# Side-chain swaps in a minibinder for lineage-specific thermal regulator protein

The target is lineage-specific thermal regulator protein.

Target sequence: MPPSGDAPRVDVLPGTLEIIVLRVLATMGAQHAYGVAARIEQAADDAIRLNQGTLYPALVRLEQKGWIKGTWQTTENNREAKYYAITKAGTRGLAEQSEWWQRSAALVNRLLTDDAQ

Starting binder sequence: MSKKELFKELIELAEDSELFPRFRKAAKKFSKKKENGDWSDEDITKFFEELGKEFSKLESVFKALNQ

Predicted complex (target, then binder):
Amino acid sequence: MPPSGDAPRVDVLPGTLEIIVLRVLATMGAQHAYGVAARIEQAADDAIRLNQGTLYPALVRLEQKGWIKGTWQTTENNREAKYYAITKAGTRGLAEQSEWWQRSAALVNRLLTDDAQ
Amino acid sequence: MSKKELFKELIELAEDSELFPRFRKAAKKFSKKKENGDWSDEDITKFFEELGKEFSKLESVFKALNQ
Repeated sequence: MPPSGDAPRVDVLPGTLEIIVLRVLATMGAQHAYGVAARIEQAADDAIRLNQGTLYPALVRLEQKGWIKGTWQTTENNREAKYYAITKAGTRGLAEQSEWWQRSAALVNRLLTDDAQ
Repeated sequence: MSKKELFKELIELAEDSELFPRFRKAAKKFSKKKENGDWSDEDITKFFEELGKEFSKLESVFKALNQ
């Protein structure tokens, strides 16, 4: 594979971004998209770089699954912002996908450490 | 358990994932290389070393979010 591994930043795998978004909403409560992005970048300490082509499709997919719900609210400046909240289905999905993640990581770790290569 | 058995289990697990399509696609690629007789222990190890790096990078994010 010709792409260089020289860049220090990690591209977030599509499924892991959705799990991360769900985790943010589960812990912080309802947030607009900028609030979600800011928290992820803060928690990642620049290890994960987000752009509009990555975050907004994840929010759309989560909303289509019914795992988050967007609600328009009027701010103090009479502007409307869409806020996202995790649903009960999203909470179950977060738990299931977190377990899937842990099982996958355990298999990878066993492969890498099972033999004295 | 052998590396081939671990890989087979990981492929089966990846095929059930709804949220990890790139991982599923990569796992299918390695399965097809096995059919052609190209599947070596070194190739499998390199693949999973790259996945392990991605998992490690994301673990710190999950830890920060769980404070």

All structures and binding changes here are computational predictions, not experimental observations.

## 1. F55L and V61E

What happens when the binder's third helix takes the swaps F55L and V61E?

Result: The pair is predicted to be damaging, so the starting design remains the parent sequence, the best so far and the basis of the next variant. One swap shrinks a hydrophobic side chain and the other introduces a charge. Neither design docks reliably, so contacts cannot explain the decline.

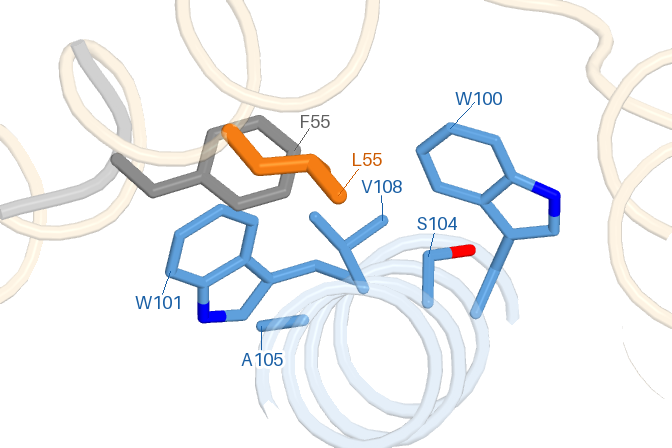
F55L near target W100, W101, S104 and V108, with the old side chain gray, the new one orange and target residues blue. The close-ups each come from a single predicted structure, whose polar contacts are dashed; some don't hold up in repeat predictions, and the text doesn't count them.

## 2. M1E, F23W and E49Y

How does the binder respond to M1E at its N-terminus, F23W in helix 2 and E49Y in helix 3?

Result: These swaps are predicted to be tolerated, with no real gain, and are not kept. Despite the larger aromatic surface, the binder's placement stays uncertain.

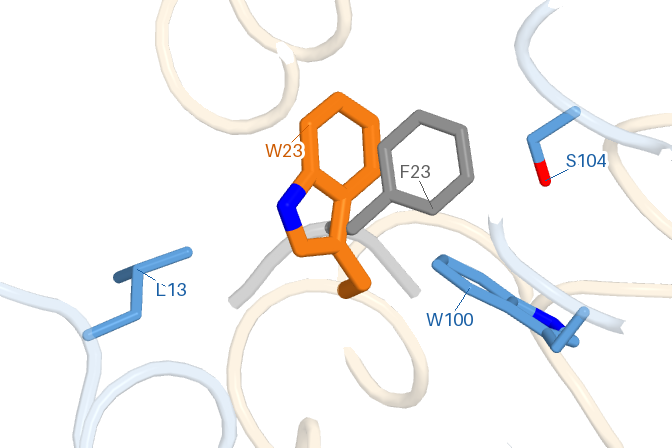
F23W with target L13, W100 and S104.

## 3. F20N and F62T

What follows from replacing two binder phenylalanines with polar residues, through F20N in a loop and F62T in helix 3?

Result: The change is predicted to be harmless but no improvement, and the parent sequence stands. Since neither design has a dependable binding position, this says little about what the rings could offer.

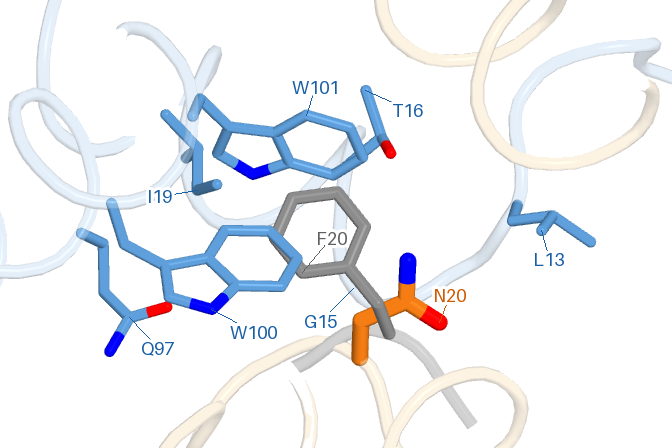
F20N with target G15, T16, I19, W100 and W101.

## 4. K3R, F20I and V61A

What is the effect of K3R in the binder's first helix, together with F20I and V61A?

Result: This variant is predicted to impair binding and is dropped. It preserves the charge at position 3 and trims two hydrophobic side chains, but there is no trustworthy interface in which to trace the cause.

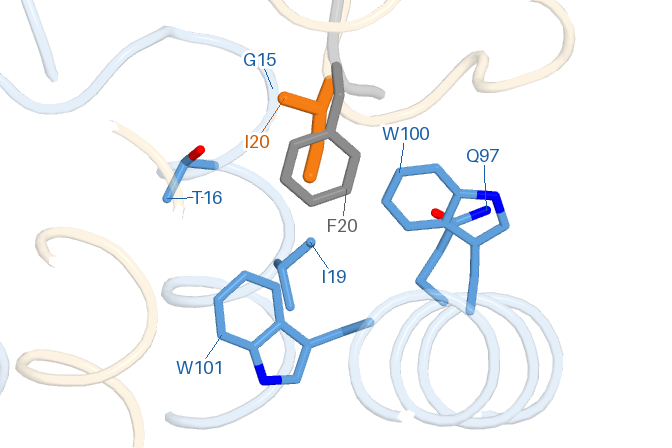
F20I with target T16, I19, Q97 and W101.

## 5. R22F, F55N and F62V

How does the binder fare with R22F in helix 2, plus F55N and F62V in helix 3?

Result: The combination is predicted to be harmful and is discarded. Helix 2 gains a ring while helix 3 gives up two. Docking remains unresolved, leaving the reason unknown.

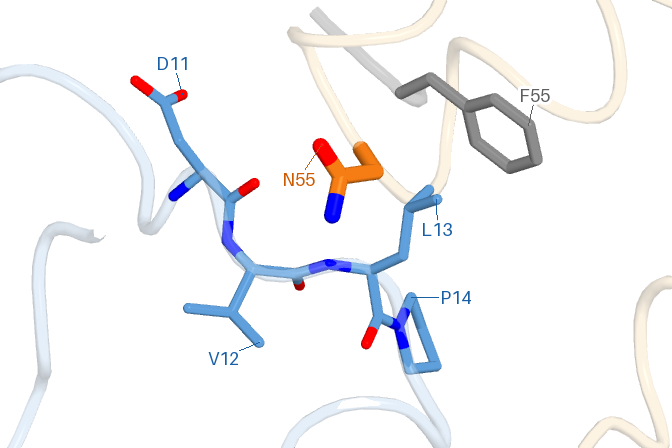
F55N with target D11, V12, L13 and P14, the old binder superimposed on the new pose.

## 6. K3R, F48L and L58I

What if K3R accompanies F48L and L58I, both in the binder's third helix?

Result: The modelled interface improves, and this variant becomes the parent sequence. For the first time the binder adopts a credible position. Its R3 forms a salt bridge with target D114, its L48 rests against target V108, L111 and L112, and its I58 meets target T16 and W101.

Aliphatic side chains plausibly suit these largely hydrophobic patches. No swap can be credited alone, and K3R also appeared in the unfavorable variant 4.

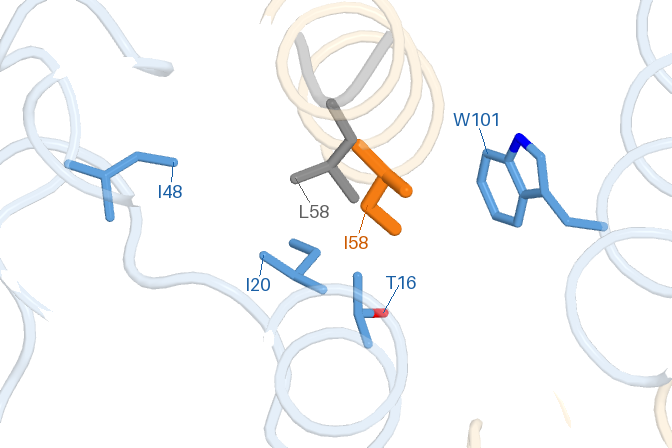
L58I with target T16, I20, I48 and W101.

## 7. L6T, L19K and F23K

What do L6T in helix 1, L19K in the following loop and F23K in helix 2 do?

Result: They are predicted to be damaging and are not retained. In the parent sequence, binder L6 touches target R110 and L111, and binder F23 lies against target W100. Binder L19 contacts target G15, W67 and Q97, with a backbone hydrogen bond to G15. The variant no longer docks reliably, probably because polar and charged groups are poor substitutes for this hydrophobic cover.

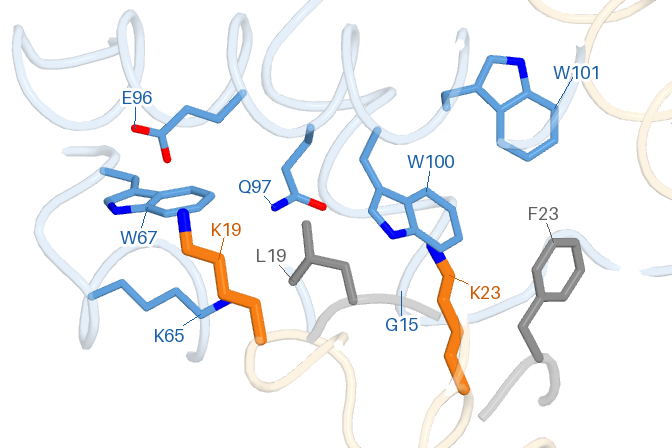
L19K and F23K with target G15, W67, Q97 and W100, the variant superimposed on the earlier design's pose.

## 8. R3N, F23A and A64V

How does the binder take R3N, F23A and, near the end of helix 3, A64V?

Result: Predicted binding is impaired, and the parent sequence stays. The binder's placement again becomes uncertain. Asparagine cannot reproduce the salt bridge from binder R3 to target D114, and alanine lacks the ring that met target W100. Valine adds bulk where binder A64 adjoined target A43. Any of these could contribute.

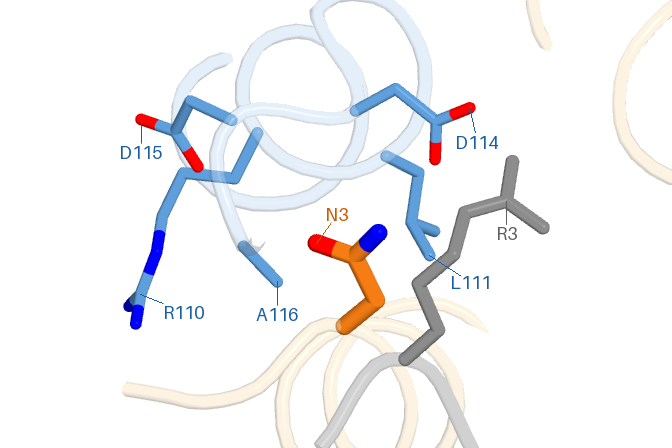
R3N with target R110, L111 and D114, the variant superimposed on the earlier design's pose.

## 9. L6M, S17N and F55L

What comes of combining L6M, the loop swap S17N, and F55L?

Result: The set is predicted to be strongly advantageous and becomes the new parent sequence. Binder M6 keeps leucine's contacts with target R110 and L111 and also reaches L107. Binder N17 stays against target W100, as serine did, while adding a hydrogen bond to Q97. Binder L55 retains target W101, S104 and A105, exchanges V108 for W100, and gains a backbone hydrogen bond to W101.

Elsewhere, binder E54 now hydrogen-bonds to target T16 and the backbone of target L13, and binder E9 pairs with target R103. Some contacts of binder F20, R22 and F23 lapse. The gain may therefore reflect a resettling of the whole interface. F55L was also part of the unfavorable variant 1, so its value may depend on the surrounding sequence.

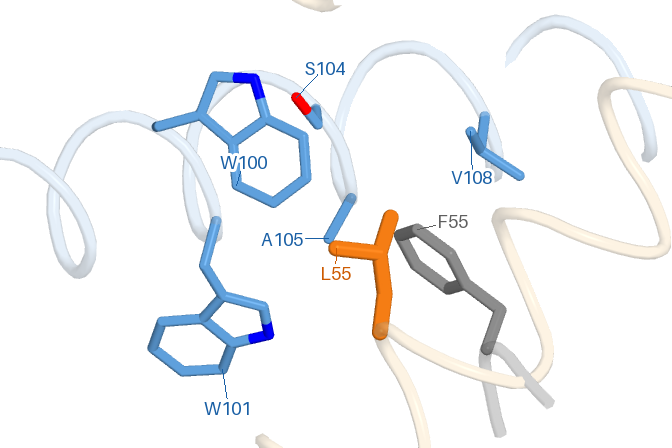
F55L with target W100, W101, S104, A105 and V108.

## 10. M6I, E9R and E54D

What happens with M6I and E9R in helix 1, plus E54D in helix 3?

Result: The modelled interface deteriorates sharply, and the variant is set aside. Binder I6 keeps the same partners as methionine. Binder R9 loses the salt bridge to target R103 and only grazes L107, and its positive charge may be unwelcome beside that arginine.

Binder D54 still touches target L13 but loses the hydrogen bonds to its backbone and to T16, probably because aspartate is one carbon shorter than glutamate. Binder L55 also loses some of its hold.

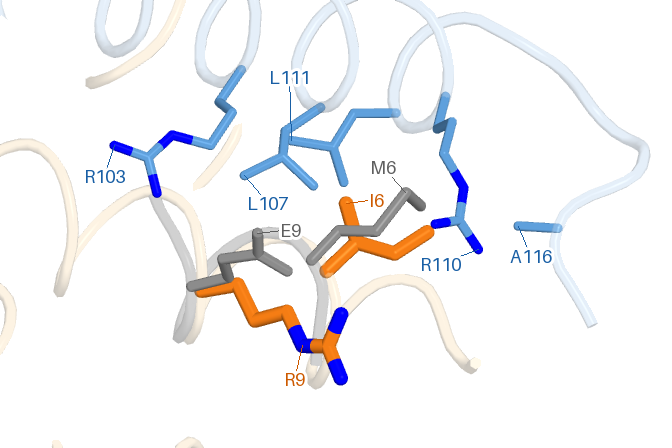
M6I and E9R with target R103, L107, R110 and L111.

## 11. F62Y, L65D and N66L

How does the end of the binder's third helix respond to F62Y, L65D and N66L?

Result: These swaps are predicted to be very harmful, and none is kept. Binder L65 had nestled among target R23, V24, R39 and A43, whereas D65 merely brushes the last two. Despite the nearby arginines, this spot seems to prefer a hydrophobic side chain.

Binder Y62 keeps target I19 and W101, adds S98 and makes a backbone hydrogen bond to R23. Binder L66 leans more firmly on target R23 than asparagine did and makes a backbone hydrogen bond to R39. Further away, however, binder E54 and K57 lose their hydrogen bonds to the target.

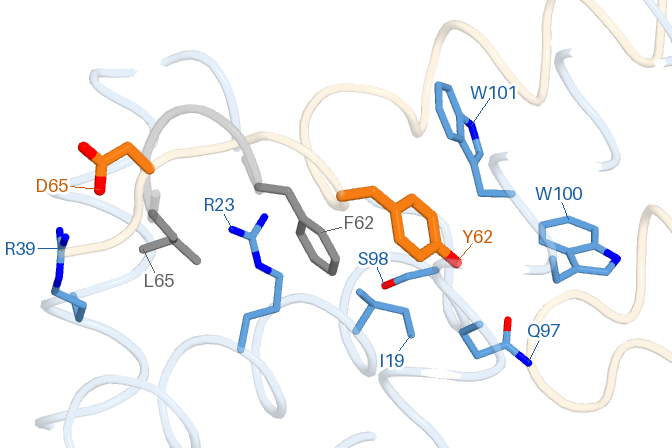
F62Y and L65D with target I19, R23, R39, S98 and W101.

## 12. L19I and E54D

What is the effect of two conservative binder swaps, L19I and E54D?

Result: Together they are predicted to impair binding severely, so the parent sequence is unchanged. Binder I19 keeps target Q97 and trades target I19 for G15 and W67, adding a backbone hydrogen bond to G15. Binder D54 has no persistent partner, losing the links to target L13 and T16.

Both variants containing E54D fare badly and lose the same hydrogen bonds. This suggests that glutamate's reach matters, although the swap is never tested alone.

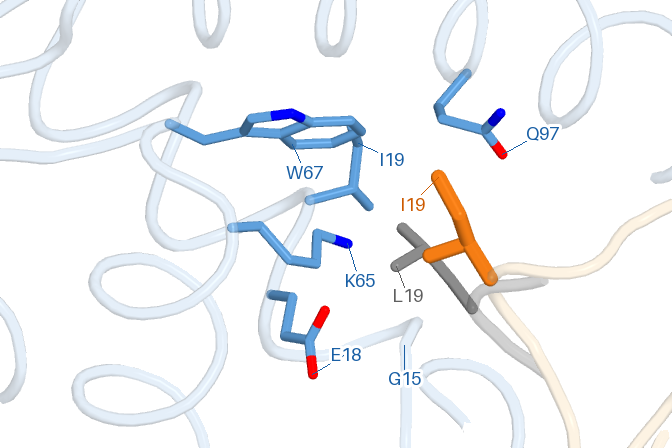
L19I with target G15, I19, W67 and Q97.

## 13. L10F and L48I

What follows from L10F in helix 1 and L48I in helix 3?

Result: Heavy damage is predicted, and the variant is dropped. Binder L10 had fitted against target S104, L107 and V108, and binder L48 against target L111 and L112. After the swaps, no reliable complex emerges. A bulky ring or a branch nearer the backbone may spoil the fit, even though both residues remain hydrophobic.

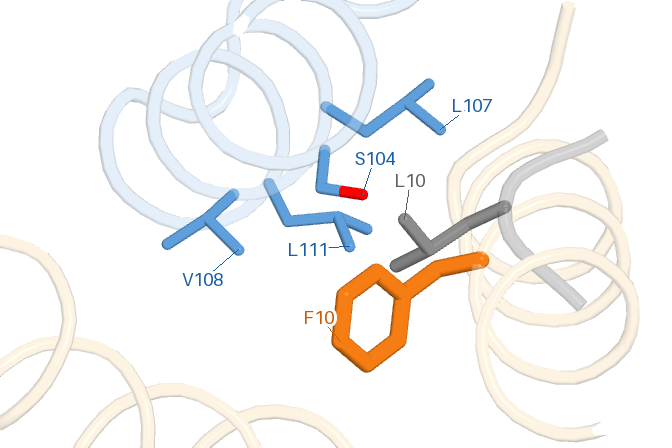
L10F with target S104, L107, V108 and L111.

## 14. F62S and L65P

How does the binder fare with F62S and L65P in helix 3?

Result: The modelled interface deteriorates greatly, and the swaps are discarded. Binder F62 had covered target I19, R23 and W101, and binder L65 the patch around target V24 and A43. Neither replacement holds a lasting contact, and binder V61 loses target A44. Serine is probably too small and polar, while proline may distort the helix.

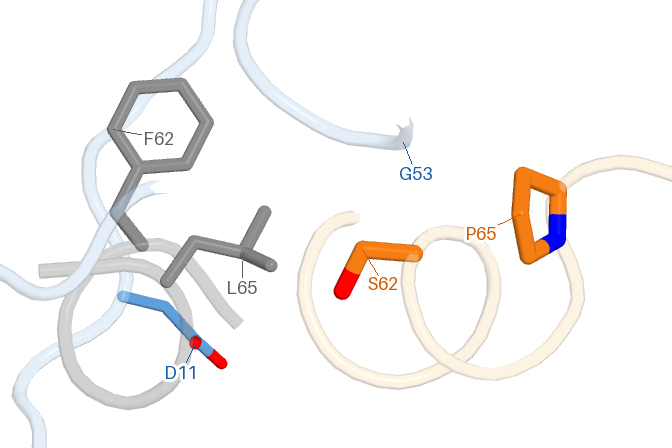
F62S and L65P with target D11 and G53, the old binder superimposed on the new pose.

## 15. N17M, R22Y and G52V

What do N17M in the loop, R22Y in helix 2 and G52V in helix 3 do?

Result: The trio is predicted to be harmful and is not carried forward. Binder Y22 and V52 turn glancing contacts with target L13 and V108, respectively, into closer ones. Binder M17 keeps target W100 and adds W101, but gives up the hydrogen bond to Q97. Binder L55 also loses target W100. The added hydrophobic contact apparently does not make up for these losses.

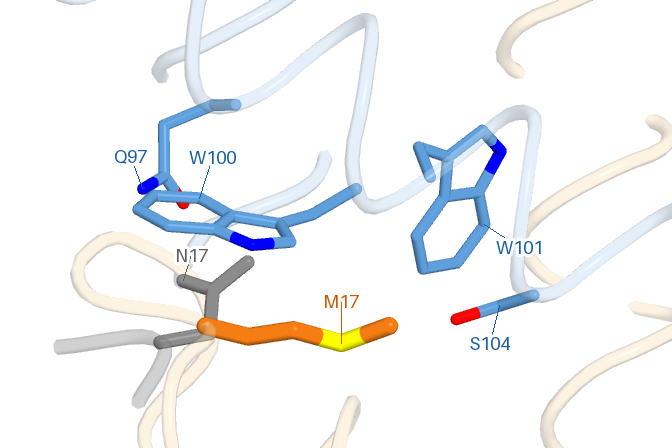
N17M with target Q97, W100, W101 and S104.

## 16. M1R and E9T

What happens when M1R at the binder's N-terminus is paired with E9T?

Result: The pair is predicted to be highly advantageous, and both swaps are kept. Binder M1 had only skimmed target R110, and R1 has no consistent partner. Binder T9 remains against target L107 but gives up the salt bridge to R103, while binder L55 gains target V108.

These contacts do not explain so large a gain. They do suggest that the salt bridge is dispensable, so its loss alone is unlikely to account for variant 10.

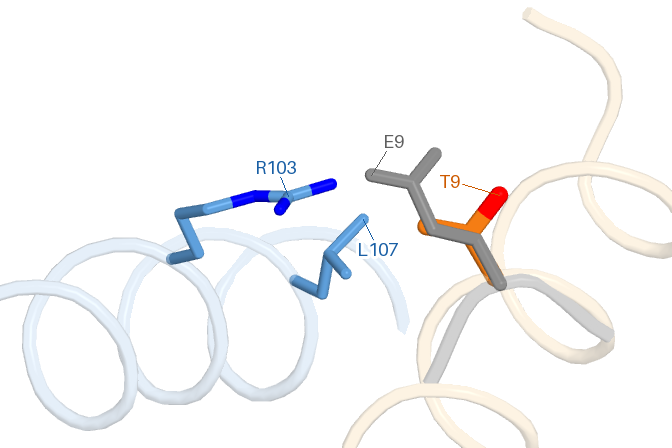
E9T with target R103 and L107.

## What the predictions favor

Variant 16 is the best design overall, with a confidently modelled interface and far better predicted binding than the start. It carries M1R, K3R, L6M, E9T, S17N, F48L, F55L and L58I.

Final binder sequence: RSRKEMFKTLIELAEDNELFPRFRKAAKKFSKKKENGDWSDEDITKFLEELGKELSKIESVFKALNQ

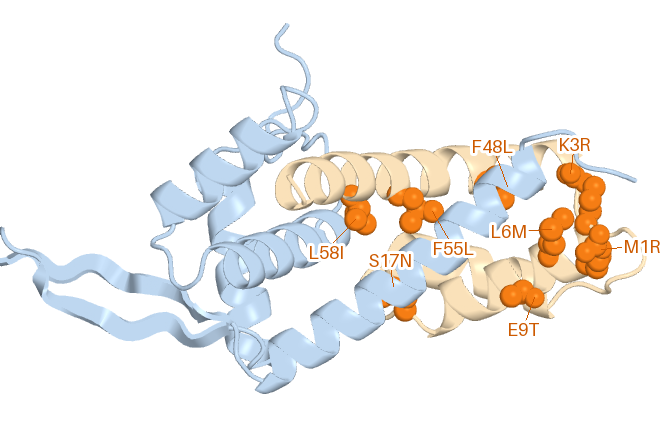
The final complex, with the target pale blue, the binder pale orange and side chains that differ from the start as orange spheres.

The predictions favor closely fitting aliphatic side chains along the target helix from W100 to L112, supplied by binder M6, L10, L48, L51 and L55. Binder L19, F20, I58 and F62 extend the hydrophobic cover around target I19, and binder L65 occupies the patch by target R23, V24 and R39.

The favored polar residues are binder E54, reaching target T16 and the L13 backbone, and binder N17, bonding to target Q97. In the final model, binder R3 and K57 also hydrogen-bond to the target backbone, at L111 and D11 respectively. Binder position 9 accommodates a small, neutral threonine.

Because the swaps come in groups, the warnings are inferences. The predictions disfavor shortening binder E54, putting arginine at 9, adding bulk at 10 or changing the branching at 48. They also argue against lysine at 19 and 23, serine at 62, and aspartate or proline at 65.